# Reshaping a minibinder against an LprI family lysozyme inhibitor

Our target was a lysozyme inhibitor of the LprI family, from Bacillaceae.

Target sequence: MKEKYVKKINETKSEVEKLEATDSSTYALKKVEDDRWEIWDKLLNEIYGALKEQLSAEEMDQLKEEQRNWIKNRDERALEASLKYKGGTQEHLEYSAVSANITEERCYELVEDYMK

Starting minibinder: SFEDLSPKEKARVMELLDILMSQLIIVKVYKSYEPYGLGSPDQIKRINNAIAILLRAIESYDIPFEERVVERMKKVIEILESQ

All the structures and binding outcomes here came from computation, and none was measured in the laboratory.

## 1. Lys28Ile

We began with Lys28Ile, in the binder's first helix, and predicted binding was essentially unchanged. The lysine had rested against the target's Asp34 and Trp37 and formed a salt bridge with its Glu38. Isoleucine gave up that charge pairing but touched the same residues, while the binder's Ile25 and Val29 also reached Trp37. Perhaps nonpolar contact made up for the lost bridge. The starting design remained the parent sequence.

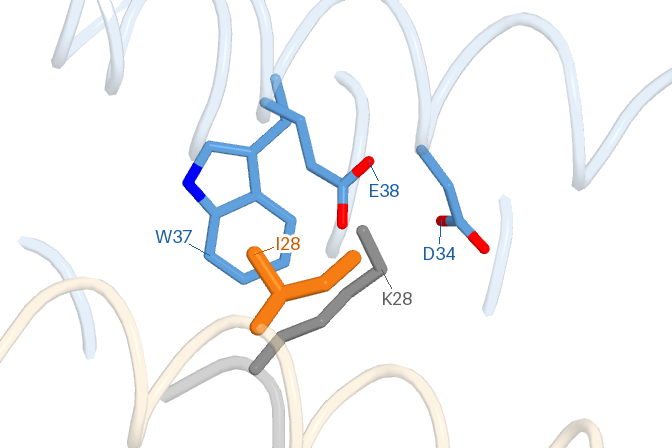
Lys28Ile beside the target's Asp34, Trp37 and Glu38, with the old side chain in gray, the new one in orange and target residues in blue. The close-ups each come from a single predicted structure, whose polar contacts are dashed; the text goes by what most predictions agree on, which may be fewer bonds.

## 2. Ser32Thr + Tyr36Arg

With Ser32Thr + Tyr36Arg, predicted binding was much weaker. Ser32, in the binder's first helix, had hydrogen-bonded to the target's Arg74. In the following loop, Tyr36 had lain against the target's Tyr48, Gln67 and Ile71, hydrogen-bonding to Gln67 and, through its backbone, to Arg68. The mutant could not be placed reliably. Trading an aromatic ring for a positive charge near Arg68 may have been costly, but we could not separate that from the added bulk of threonine.

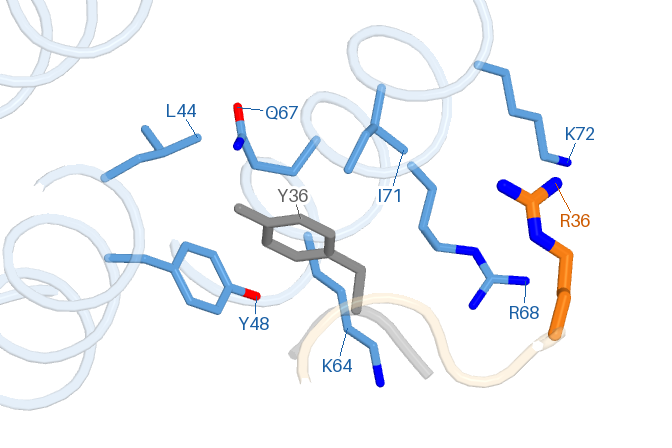
Tyr36Arg laid onto the earlier design's pose, among target residues including Tyr48, Gln67, Arg68 and Ile71.

## 3. Val29Met + Pro35Val

The pair Val29Met + Pro35Val was disfavored by the calculation. Val29, in the binder's first helix, had sat against the target's Asp75 and Tyr95, whereas Pro35, in the loop, only grazed its Asn45 and Tyr48. No dependable binding geometry emerged for this mutant. The longer methionine might have fitted poorly, or the loop might have missed its proline.

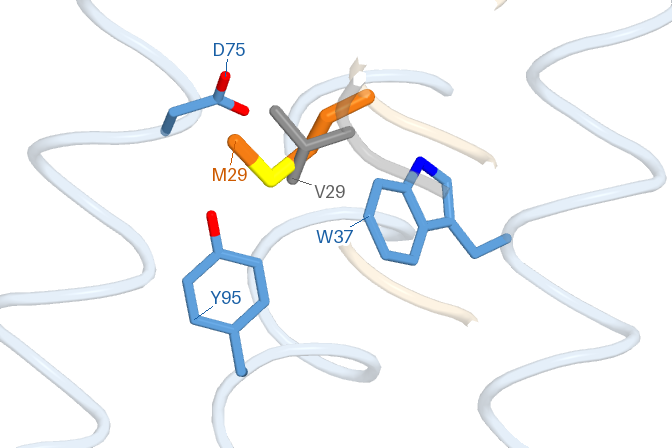
Val29Met near the target's Trp37, Asp75 and Tyr95.

## 4. Pro35Arg

On its own, Pro35Arg was predicted to impair binding, and the mutant's position on the target was uncertain. Why should a residue that hardly met the target matter? Proline's ring restricts the backbone, so it may have held the binder's loop in a shape that presented Tyr36 to the target. Arginine offered no such restraint.

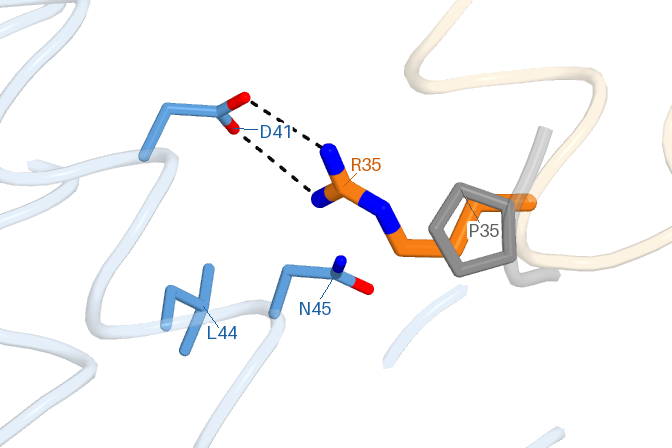
Pro35Arg with the target's Asp41, Leu44 and Asn45.

## 5. Ser32Pro + Gly37Asp

Predicted affinity decreased sharply with Ser32Pro + Gly37Asp. In the parent sequence, Ser32 had hydrogen-bonded to the target's Arg74, and the backbone of the loop residue Gly37 to its Arg68. We had no trustworthy model of the new complex. Proline lacks serine's hydroxyl and tends to disrupt helices, while aspartate cannot bend the backbone as freely as glycine. Either replacement could have been responsible.

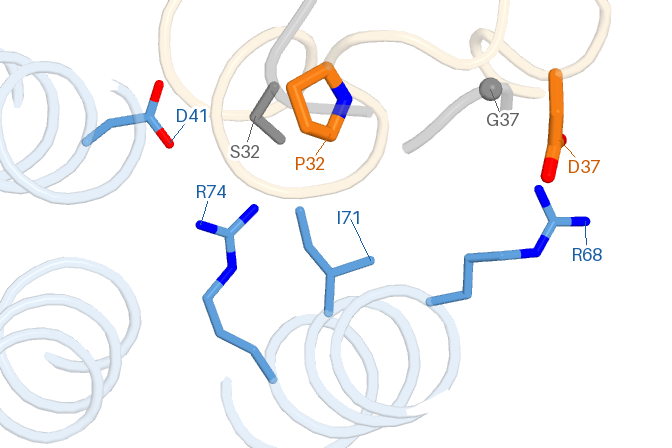
Ser32Pro + Gly37Asp laid onto the earlier design's pose, with the target's Asp41, Arg68, Ile71 and Arg74.

## 6. Val29Arg

Val29Arg made little difference to predicted binding. Arginine kept valine's contact with the target's Asp75, though without forming a salt bridge, and lost the one with Tyr95. Nearby, the binder's Ile25 picked up the target's Trp37. This helical position apparently had room for a long, charged side chain but drew no net benefit from it, and the parent sequence stayed as it was.

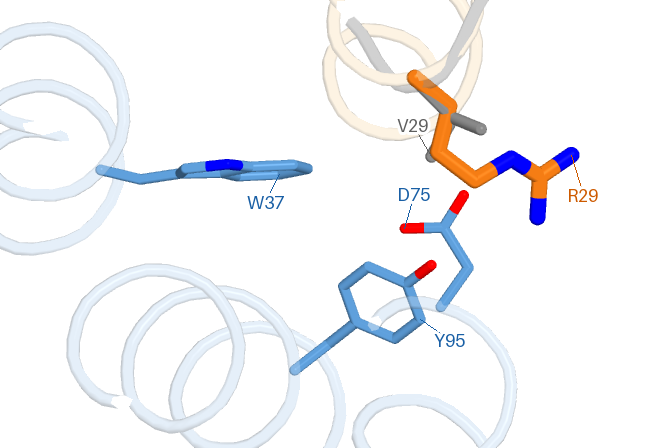
Val29Arg alongside the target's Trp37, Asp75 and Tyr95.

## 7. Ser22Gly

The calculation was largely indifferent to Ser22Gly. This serine, in the binder's first helix, had only brushed the target's Lys30 and His92, and glycine made no lasting contact. Further along, the binder's Lys28 gained a hydrogen bond to the backbone of the target's Asp34. The serine seemed to contribute little in this setting, but removing it brought no advantage, so it stayed.

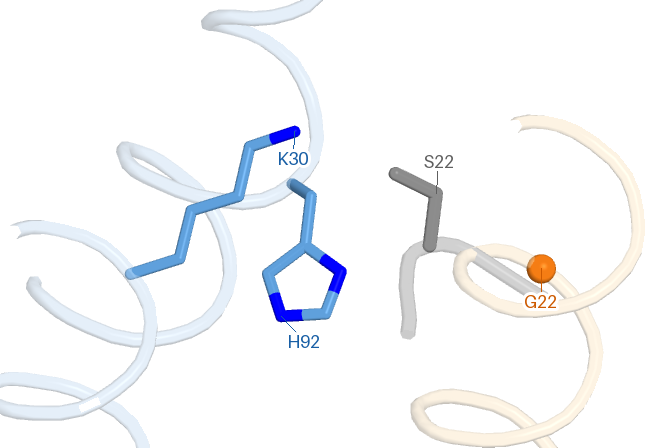
Ser22Gly opposite the target's Lys30 and His92.

## 8. Pro35Ser

Pro35Ser was predicted to diminish binding greatly, leaving no well-defined placement on the target. Proline's faint contacts with the target's Asn45 and Tyr48 hardly accounted for so large an effect. Since small serine and large arginine had both fared poorly here, a loss of rigidity in the binder's loop seemed a likelier explanation than side-chain size.

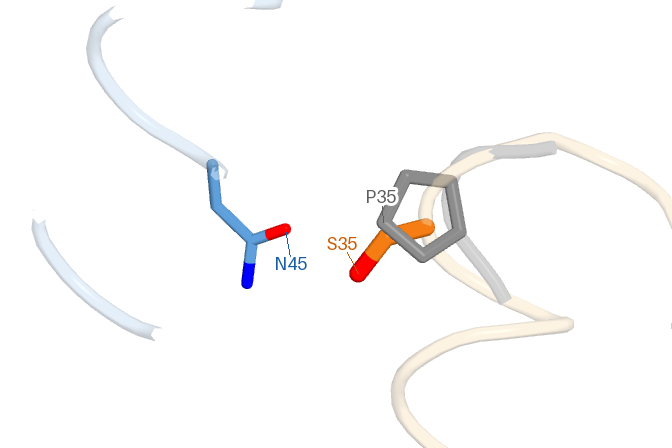
Pro35Ser next to the target's Asn45.

## 9. Tyr33Asp

For Tyr33Asp, predicted binding was far weaker. Tyr33, at the end of the binder's first helix, had leaned on the target's Ile71 and Asp75 and hydrogen-bonded to the latter. The mutant's binding mode was unresolved. Aspartate was presumably too short to cover Ile71, and it would have brought a negative charge toward a carboxylate that had been accepting a hydrogen bond.

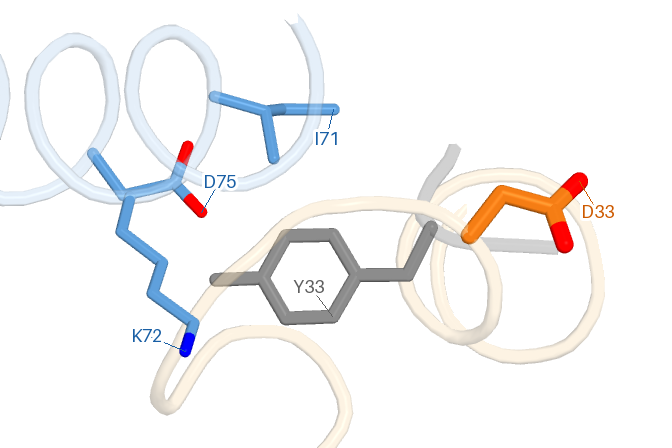
Tyr33Asp laid onto the earlier design's pose, with the target's Ile71, Lys72 and Asp75.

## 10. Leu17Lys

Leu17Lys was predicted to improve binding. Leucine, in the binder's first helix, had made only glancing contact with the target's Tyr27, and lysine had no persistent partner in this model, so the contacts did not explain the gain. A charged, helix-friendly residue may simply have suited the edge of the interface. This mutant became the parent sequence.

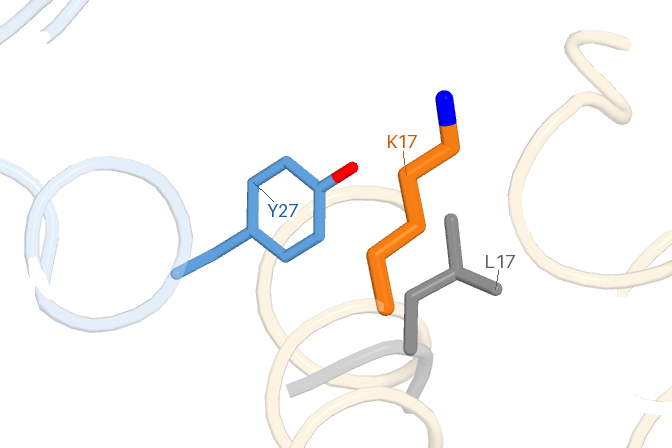
Leu17Lys near the target's Tyr27.

## 11. Met14Trp + Leu38Tyr

The calculation strongly disfavored Met14Trp + Leu38Tyr. In the parent sequence, Met14 in the first helix had rested on the target's Tyr27, and Leu38 in the loop on its Arg68. Both replacements introduced large aromatic rings, and the complex could no longer be modelled with confidence. Crowding at either end of the interface was plausible, though we could not tell which.

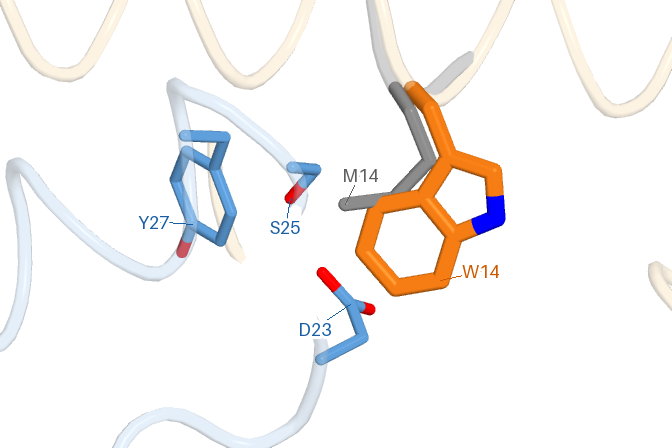
Met14Trp laid onto the earlier design's pose, beside the target's Asp23, Ser25 and Tyr27.

## 12. Tyr36Ile

Tyr36Ile brought a steep decrease in predicted affinity, with no reliable arrangement of the two proteins. Isoleucine kept this binder loop position hydrophobic, but it lacked the broad ring that had met the target's Tyr48, Gln67 and Ile71, and its side chain could not hydrogen-bond to Gln67. Together with the earlier mutant containing arginine here, this suggested that tyrosine's shape, its hydroxyl or both mattered.

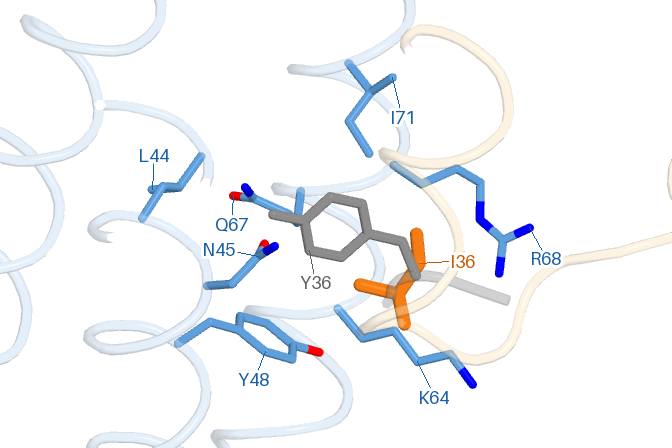
Tyr36Ile surrounded by target residues including Leu44, Tyr48, Gln67, Arg68 and Ile71.

## 13. Tyr33Phe

Predicted binding was much weaker with Tyr33Phe, and the binder's placement again became uncertain. Phenylalanine retained the ring that had lain against the target's Ile71 and removed only the hydroxyl. That pointed to the hydrogen bond with the target's Asp75 as an important anchor. Neither phenylalanine nor aspartate could be expected to donate it.

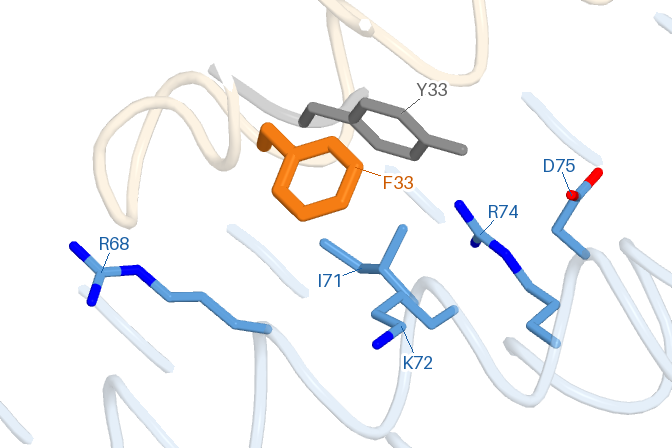
Tyr33Phe among the target's Arg68, Ile71, Lys72, Arg74 and Asp75.

## 14. Lys28Arg + Val29Gln

With Lys28Arg + Val29Gln, predicted affinity increased. In the current parent sequence, Lys28 had formed salt bridges with the target's Asp34 and Glu38 and touched its Trp37. Arginine preserved all of this and also lay against Glu38. Glutamine kept valine's contacts with the target's Trp37 and Tyr95, adding hydrogen bonds to its Arg74 and Ser99. The binder's Ile25 also settled against the target's Lys30 and Ser96.

Long side chains with polar tips seemed to suit this mixed aromatic and charged surface, although neither replacement could be credited alone. Both went into the new parent sequence.

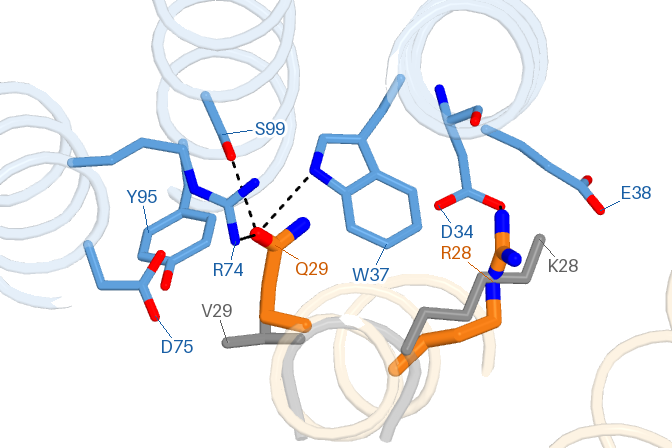
Lys28Arg + Val29Gln with target residues including Asp34, Trp37, Glu38, Arg74, Tyr95 and Ser99.

## 15. Pro64Glu

Pro64Glu was predicted to boost binding substantially. This position lay in the binder's third helix, where neither proline nor glutamate kept any contact with the target. The only shift at the interface was that the binder's Asp18 no longer rested on the target's Tyr27, which did not explain the result. Glutamate might have acted indirectly, through the binder's fold or overall charge. It was carried forward in the parent sequence.

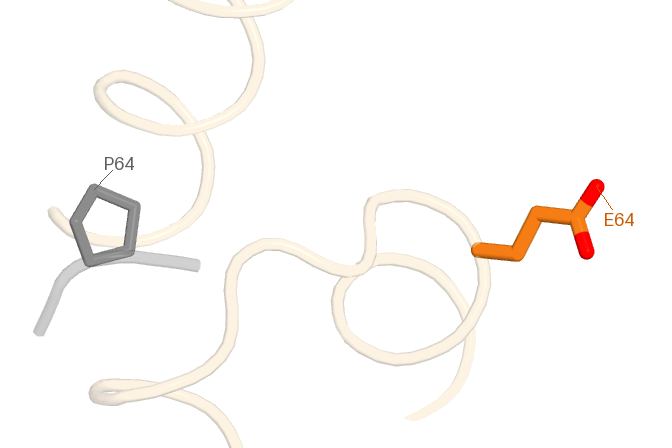
Pro64Glu, with the old binder laid onto the new pose and no target residue close enough to be drawn.

## 16. Pro35Leu

Pro35Leu was predicted to diminish binding. Leucine actually made fuller contact with the target's Asn45 and Tyr48 than proline had. However, the binder's Arg28 lost its packing against the target's Glu38, and its Ser32 came away from the target's Trp37. Extra local contact thus came with losses elsewhere, consistent with the idea that proline helped position the loop and neighboring helix. We kept the proline.

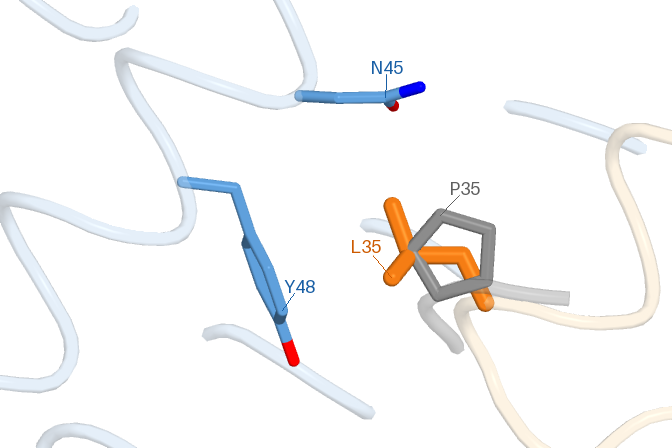
Pro35Leu facing the target's Asn45 and Tyr48.

## 17. Gln29Thr

Gln29Thr left predicted affinity about where it was. The binder's glutamine had lain against the target's Trp37 and Tyr95 and hydrogen-bonded to its Arg74 and Ser99. The shorter threonine lost those bonds and merely skimmed the target's Trp37, Arg74, Asp75 and Tyr95. Glutamine's bonds therefore looked dispensable, hinting that Arg28 mattered more in the earlier pair, although it was never tried alone. The parent sequence kept Gln29.

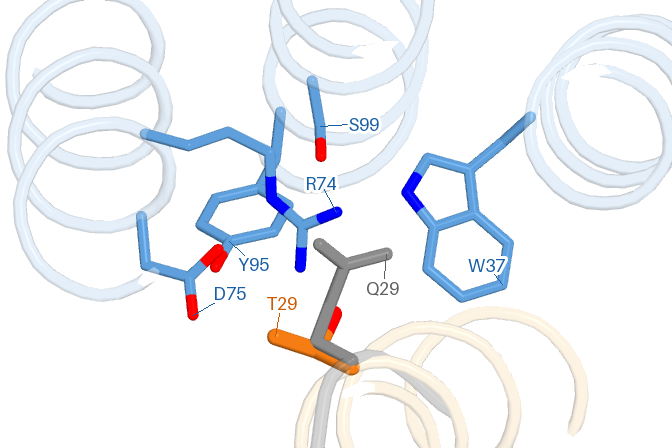
Gln29Thr amid the target's Trp37, Arg74, Asp75, Tyr95 and Ser99.

## What the predictions favored

The best design overall was mutant 15, carrying Leu17Lys + Lys28Arg + Val29Gln + Pro64Glu. Its predicted binding was far stronger than that of the starting design, and its interface was modelled with confidence.

Final sequence: SFEDLSPKEKARVMELKDILMSQLIIVRQYKSYEPYGLGSPDQIKRINNAIAILLRAIESYDIEFEERVVERMKKVIEILESQ

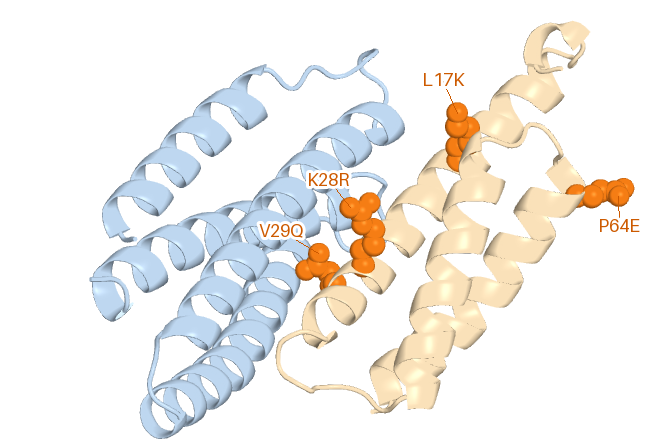
The whole final complex, with the target in pale blue, the binder in pale orange and the side chains that differ from the start as orange spheres.

So what did this target want? Above all, the predictions favored tyrosines at binder positions 33 and 36, the first donating a hydrogen bond to the target's Asp75, the second meeting its Tyr48, Gln67 and Ile71. Between them they favored Pro35, probably for loop shape. The binder's Ser32 and Gly37, bonded to the target's Arg74 and Arg68, seemed worth keeping, though they were only replaced in paired mutants.

Along the first helix, the final model set the binder's Asp18 against the target's Lys30, with hydrophobic Met21 and Ile25 covering the surface around Lys30, Asp34 and His92. These positions were never varied. The favored design placed Arg28 against the target's Asp34, Trp37 and Glu38, while binder position 29 tolerated valine, arginine, glutamine or threonine. The calculations also favored Lys17, which touched the target's Tyr27 in the final model, and Glu64, away from the interface, both for unclear reasons.

The predictions argued against replacing either anchoring tyrosine, even conservatively, against giving up Pro35, and against placing bulky aromatics at binder positions 14 and 38 together.